Q: The target is SKA complex subunit 1 from Clupeocephala: MRQARTVWTVSRPLGTSKSPAGTSSRRWFITTREFEGIPQYMKGRVSYEQLNAAVSSMNAAATAKYKIFHQPVKGLSNHARKLHQRFKDQETKETKGQFFVVEEDIREFTQMKVDKRFQGILTMLRHCQRLRELRGGGLTRYLFL

The starting minibinder is: QPLSAEERLMERLQRAFERYMEALAEIMRRAGSLSEAELERLRREAMKAYIREVMRIAREARQ

Folding the sequences together gives this model.
């Protein structure tokens, strides 16, 4: 039985809204101080609010992915079953026990375009230590930190 | 101790996320009575509203 690990957003039960009380050092939103520390060439035209909108979208994508992945296959619609199989196929030894998304998840669960701006956002999130990139088997996986 | 400006910002963003999760939970409680297309539309609309809220909160923090 796989122990569910907390993604940024999945760790907070619905209806119980609290900031994590010292049990995790992770912060899902970028602070204004962190944003000021990102080199301008890396930011380009991306604003603070746009960066945190992307964080929100990525958190929402991971939440949606893992709600499907952690459900019994029997109860899923045909589309959700296809997604579940893809999620299972994309796990590796390196991702076991970790939350991650791939570009296809971003396309499935968000309105973000997977384009040059998206790549720049990922670079900034890696700079701020919100994501780690794993490349393997022709696929890039973005692990939530 | 009173929260810093950054702590208040993070708390507002967290509350916006929690409202989004509540909206999703309500949609999913009614999933058996909705078509796949209706479910997808409602989820997309909820996400759009959430992202608008996040952008508003973050923009206000810059001012």
């Amino acid at each position: 039985m796989r122990q569910a690990r907390t993604v940024w957003t999945v760790s907070r039960p619905l209806g119980t809204s609290k900031s994590p009380a010292g049990t995790s050092s992770r912060r899902w939103f970028i602070t204004t101080r962190e944003f000021e520390g990102i080199p301008q060439y890396m930011k380009g035209r991306v604003s603070y609010e746009q960066l945190n909108a992307a964080v929100s979208s990525m958190n929402a994508a991971a939440t949606a992915k893992y709600k499907i992945f952690h459900q019994p296959v029997k109860g899923l619609s045909n589309h959700a079953r296809k997604l579940h199989q893809r999620f299972k196929d994309q796990e590796t030894k390196e991702t076991k026990g970790q939350f991650f998304v791939v570009e296809e998840d971003i396309r499935e669960f968000t309105q973000m375009k997977v384009d040059k701006r998206f790549q720049g956002i990922l670079t900034m999130l890696r700079h701020c230590q919100r994501l780690r990139e794993l490349r393997g088997g022709g696929l890039t996986r973005y692990l939530f930190l | 101790q009173p929260l810093s400006a950054e702590e208040r910002l993070m708390e507002r963003l967290q509350r916006a996320f929690e409202r989004y999760m509540e909206a999703l939970a309500e949609i999913m409680r009614r999933a058996g009575s909705l078509s796949e297309a209706e479910l997808e539309r409602l989820r997309r609309e909820a996400m759009k509203a959430y992202i608008r809220e996040v952008m508003r909160i973050a923009r206000e923090a810059r001012q």

A: Every structure and outcome here is a computed prediction, not a laboratory measurement.

Q: In the binder's second helix, Met47 rests against target Thr110. What does M47Y do?

A: Predicted affinity falls sharply. Tyr47 hydrogen-bonds to target Ser57 and touches Thr110 and Gln111, but the binder shifts, perhaps to accommodate the rigid ring.

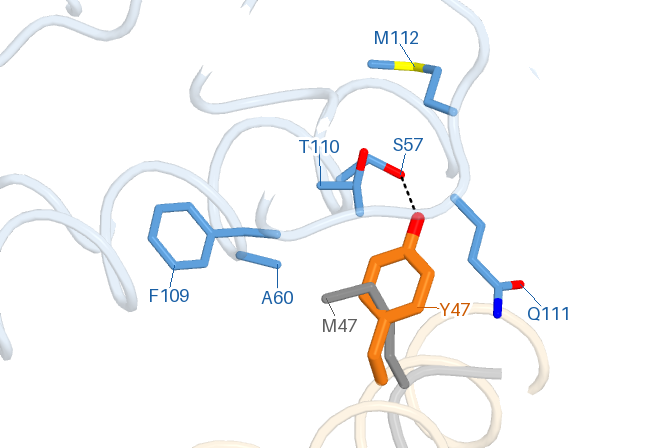
M47Y near target Ser57, Thr110 and Gln111, with the old side chain gray, the new one orange and target residues blue. Throughout, dashed lines are the polar contacts of just the one model drawn; the text goes by what most predictions agree on, which may be fewer bonds.

Q: What about E36P with M55F? In the second helix, Glu36 grazes target Ser77, while Met55 lies against Glu49 and Ala53.

A: This mutant ranks far worse. Phe55 adds target Gln50, Pro36 makes no lasting contact, and binder Arg59 loses its salt bridge to Glu49. Proline may disturb the helix, but the mutations' effects cannot be separated.

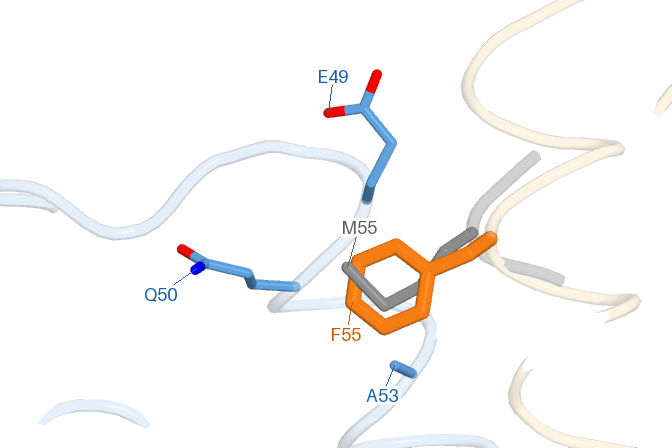
M55F beside target Glu49, Gln50 and Ala53.

Q: Glu18, in the first helix, has no consistent target contact. How does E18K fare?

A: It is predicted to bind much worse, with no reliable placement on the target. The contacts don't explain this, though added positive charge may suit this arginine-rich target poorly.

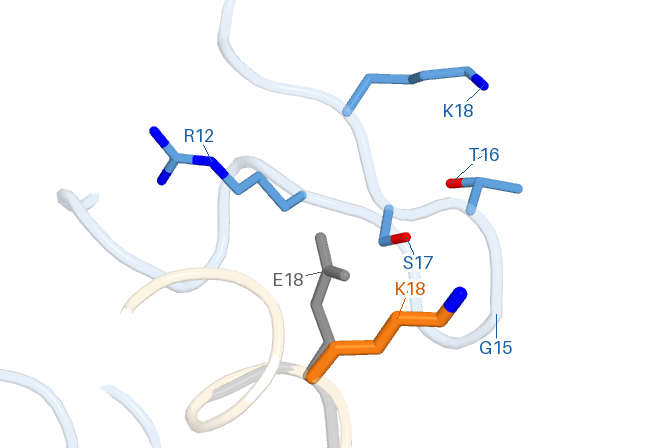
E18K overlaid on the earlier pose, near target Arg12, Ser17 and Lys18.

Q: Leu13, in the first helix, touches target Phe29. And L13M?

A: Predicted affinity rises, making this the best design so far. Met13 reaches both Trp28 and Phe29, and binder Leu9 also meets Phe29. The binder shifts, losing some contacts, including Tyr50's hydrogen bond to target Ser56. Flexible methionine probably fits the aromatic loop better.

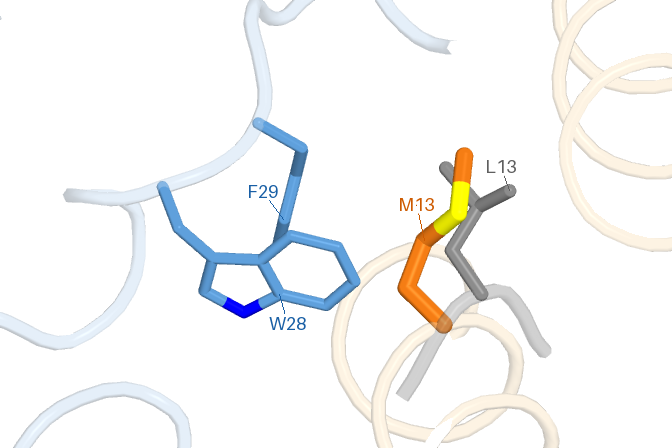
L13M against target Trp28 and Phe29.

Q: With Met13 in place, binder Met47 touches target Ala60. What does M47Y do here?

A: The predicted effect is negative. Tyr47 hydrogen-bonds to target Ser57 and the Gln111 backbone, but binder Met21 loses Thr63 and Val54 loses Asn52. The new bonds apparently don't repay the disturbed packing.

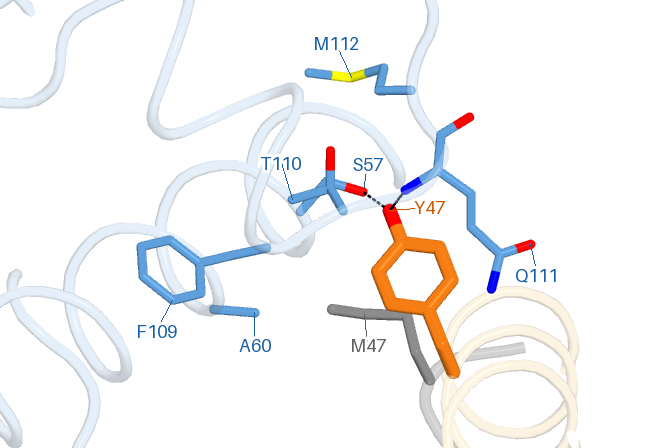
M47Y among target Ser57, Ala60, Thr110 and Gln111.

Q: Next door, Lys48 leans on target Gln111. What about K48H?

A: It ranks worse. His48 only brushes Gln111, probably because it lacks lysine's reach.

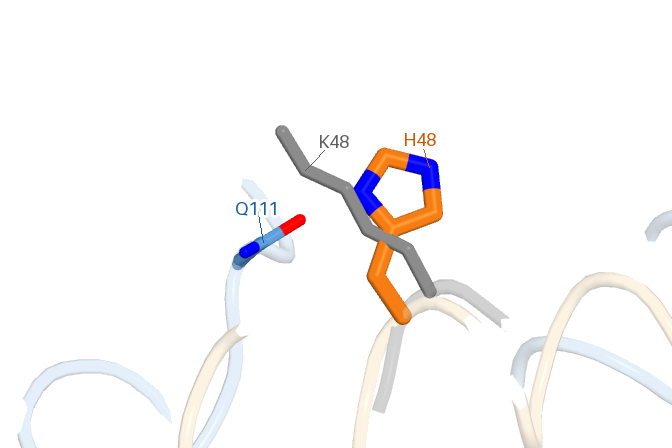
K48H beside target Gln111.

Q: Early in the first helix, Glu6 contacts target Thr31. What follows from E6A?

A: Predicted affinity drops steeply, and the binder's position becomes uncertain. Alanine removes both length and charge, and either could matter.

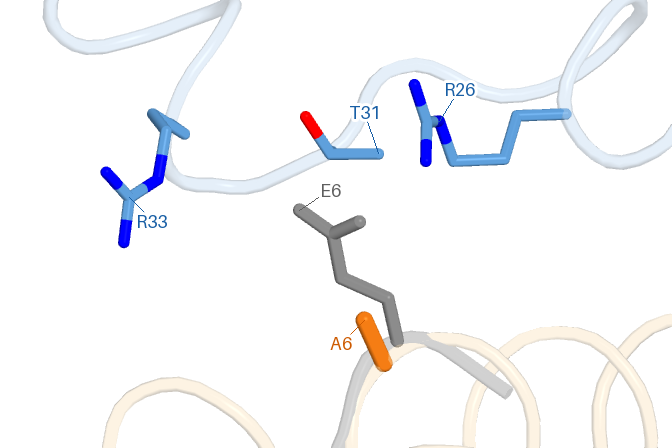
E6A overlaid on the earlier pose, near target Arg26, Thr31 and Arg33.

Q: One turn along, Met10 sits against target Phe29. How does M10I compare?

A: It ranks about level, so Met10 stays. Ile10 keeps Phe29 and adds Arg27, suggesting that this position tolerates different shapes.

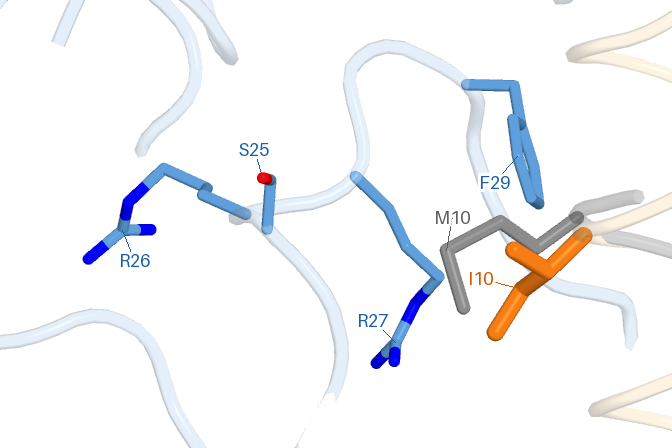
M10I beside target Arg27 and Phe29.

Q: What if Glu6, beside target Thr31, takes the mutation E6N?

A: The mutant is predicted to bind far worse, although Asn6 still touches Thr31. Together with alanine, this suggests that glutamate's charge or reach matters near the target's arginines.

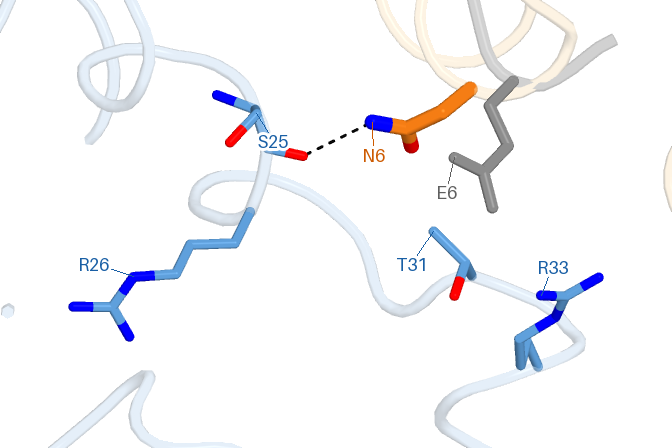
E6N near target Arg26, Thr31 and Arg33.

Q: Binder Met13 touches target Trp28 and Phe29, and Ile51, in the second helix, covers Ala53, Ser56 and Ser57. What do M13H and I51L do together?

A: The predicted effect is strongly negative, and no dependable binding arrangement emerges. Histidine's polarity or leucine's different branching could spoil the fit; neither is isolated.

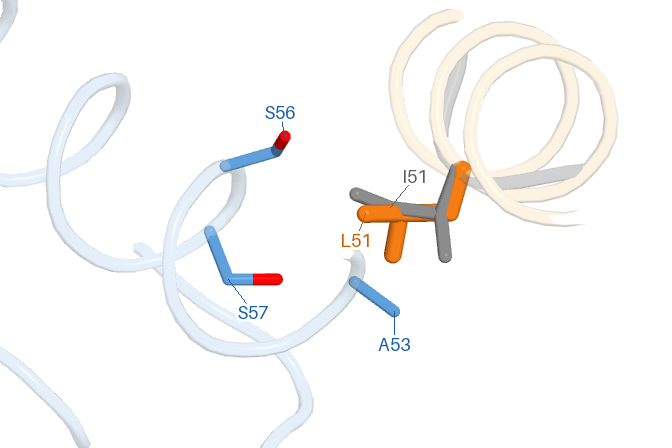
I51L overlaid on the earlier pose, by target Ala53, Ser56 and Ser57.

Q: Binder Leu9 and Met10 both contact target Phe29. What about L9M with M10E?

A: Predicted affinity rises, and both mutations join L13M in the best design so far. Met9 spans target Phe29 and Tyr48. Glu10 keeps Phe29 and forms a salt bridge with Arg27, as binder Glu6 now does too. Wider packing and charge pairing may both help, but neither mutation can take the credit alone.

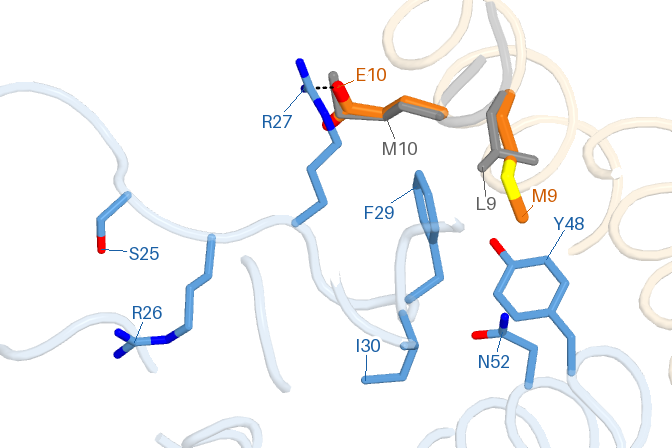
L9M and M10E near target Arg27, Phe29 and Tyr48.

Q: Glu10 now meets target Arg27 and Phe29, and Lys48 meets Gln111. How do E10D and K48D fare together?

A: They rank much worse. Asp10 retains the salt bridge but loses Phe29, Asp48 hardly reaches Gln111, and binder Met9 loses Tyr48. Shortening either side chain, or reversing the charge at 48, could be responsible.

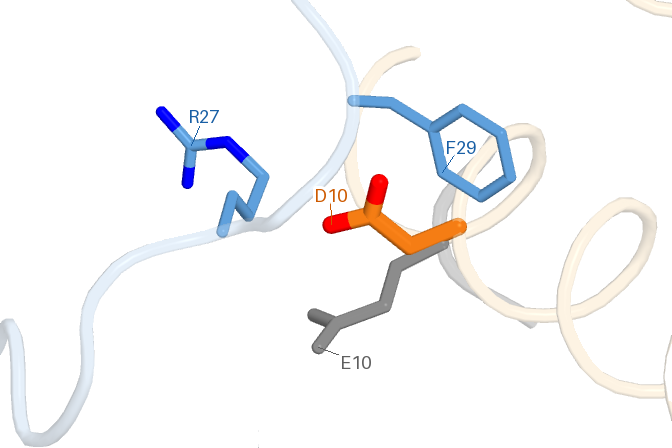
E10D beside target Arg27 and Phe29.

Q: Glu22, in the first helix, has no regular target partner, while Met55 touches Glu49 and Ala53. And E22D with M55Y?

A: Predicted affinity is essentially unchanged, so neither is kept. Asp22 skims target Met1, Tyr55 adds Gln50, and binder Met21 gains Lys67. A ring seems to fit at 55, which casts more suspicion on the earlier proline.

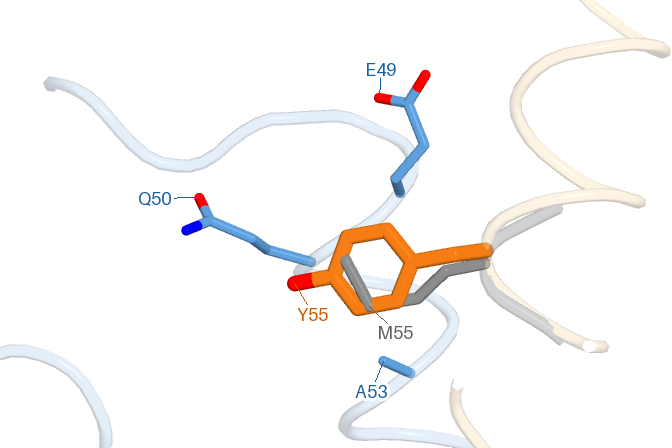
M55Y beside target Glu49, Gln50 and Ala53.

Q: Binder Glu18 now lightly touches target Gln3 and Ala4. What does E18S do?

A: The predicted effect is neutral, and Glu18 stays. Ser18 hydrogen-bonds to the Ala4 backbone. The negative charge looks dispensable, so lysine's earlier penalty may reflect its positive charge or length.

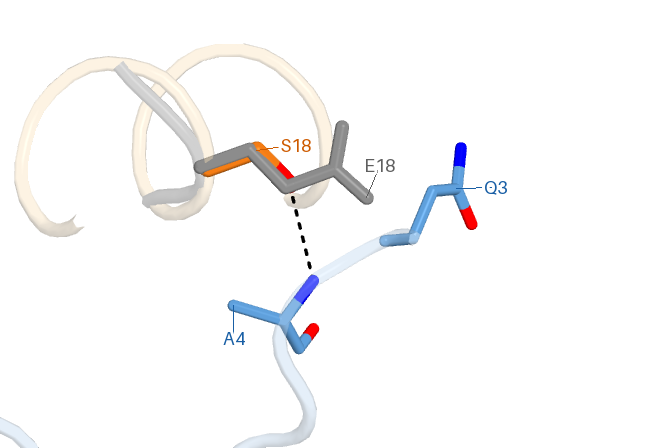
E18S beside target Gln3 and Ala4.

Q: What about E22D alone, where the binder's glutamate has no stable contact?

A: It ranks much the same and is not kept. Asp22 also finds no steady partner, which suggests that M55Y was roughly neutral too.

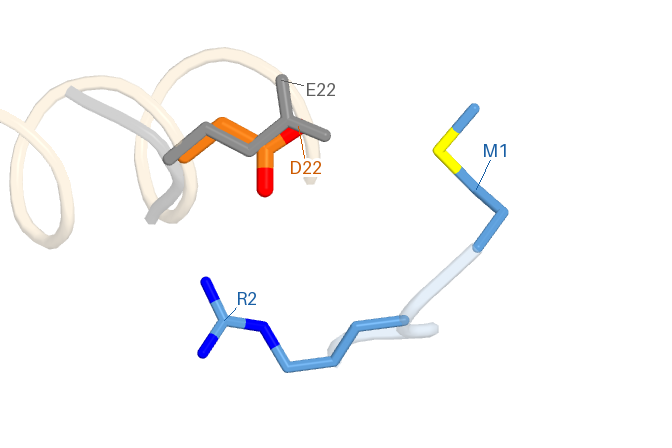
E22D near target Met1 and Arg2.

Q: Phe17, in the first helix, lies along target Ala4, Arg5 and Thr6. How does F17I compare?

A: Predicted affinity falls a long way. Ile17 touches Trp28 instead, and binder Arg44 loses Gln111. The smaller, branched side chain probably cannot cover that stretch as a flat ring does.

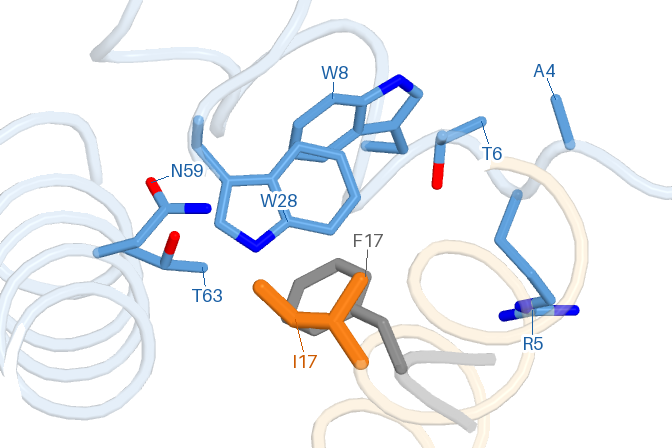
F17I among target Ala4, Arg5, Thr6 and Trp28.

Q: In the same helix, Gln14 hydrogen-bonds to the backbone of target Ala4. And Q14R?

A: It is predicted to bind about as well, and Gln14 stays. Arg14 merely grazes Trp28, and binder Glu10 loses its packing against Arg27. The hydrogen bond appears expendable.

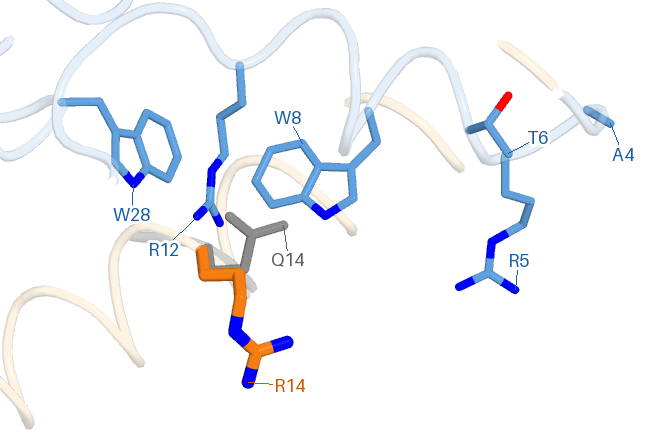
Q14R near target Ala4 and Trp28.

Q: Arg44, in the second helix, rests on target Gln111. What does R44G do?

A: Predicted affinity holds steady, so Arg44 remains. The Gly44 backbone hydrogen-bonds to Gln111, perhaps offsetting the missing side chain.

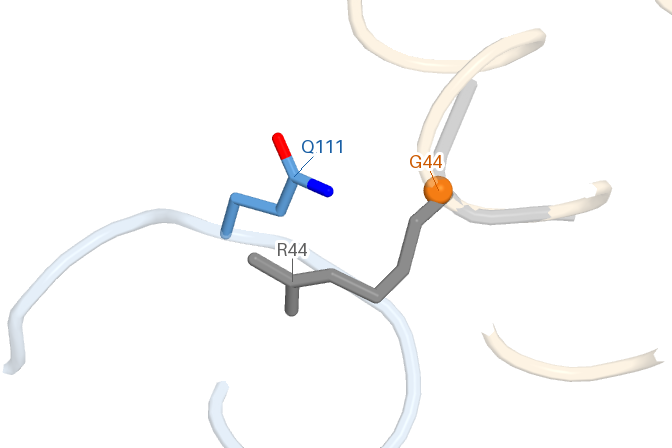
R44G beside target Gln111.

Q: Binder Ile51 sits against target Ser56 and Ser57. What about I51T?

A: The mutant ranks far worse. Thr51 touches Ala53 instead, and binder Glu10 no longer lies against Arg27. Threonine keeps the branching but is smaller and polar, so nonpolar bulk probably matters here.

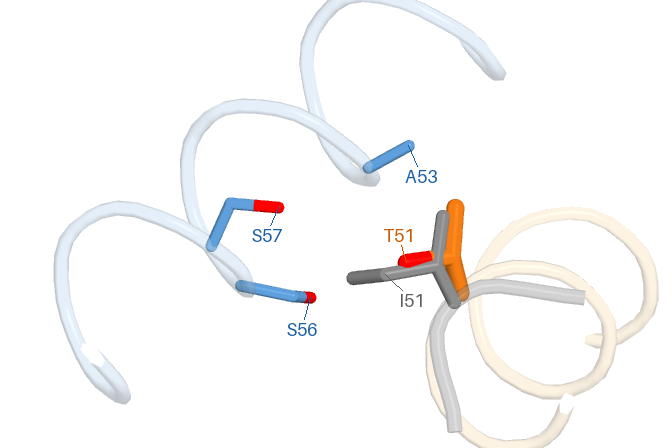
I51T by target Ala53, Ser56 and Ser57.

Q: Which design is best overall?

A: The one carrying L9M, M10E and L13M. It has a confidently modelled interface and is predicted to bind far better than the start: QPLSAEERMEERMQRAFERYMEALAEIMRRAGSLSEAELERLRREAMKAYIREVMRIAREARQ

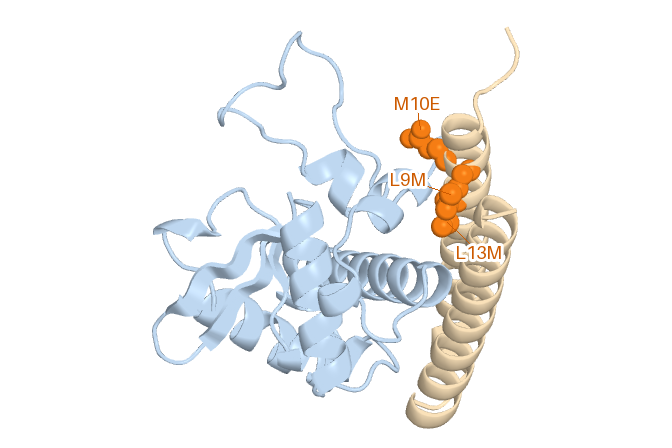
The final complex, with the target pale blue, the binder pale orange and the changed side chains as orange spheres.

Q: What does this target want from a binder?

A: On the first helix, the predictions favor flexible nonpolar side chains against the target's aromatics: Met13 on Trp28 and Phe29, and Met9 on Phe29 and Tyr48. They favor glutamate at binder positions 6 and 10, paired with target Arg27, although 9 and 10 improved only as a pair. Binder Phe17 supplies a broad ring over target Ala4 to Thr6.

On the second helix, they favor nonpolar Ile51 against target Ser56 and Ser57, and long Lys48 reaching Gln111. Binder Tyr50, Val54, Met55 and Ala58 line the same target helix, and Arg62 pairs with Glu49, though of these only position 55 is varied.

Binder positions 14, 22, 44 and 55 appear tolerant. The predictions argue against alanine or asparagine at 6, isoleucine at 17, lysine at 18, tyrosine at 47, histidine at 48 and threonine at 51, and suggest caution with proline inside a helix. An extra hydrogen bond alone is no assurance of better predicted affinity.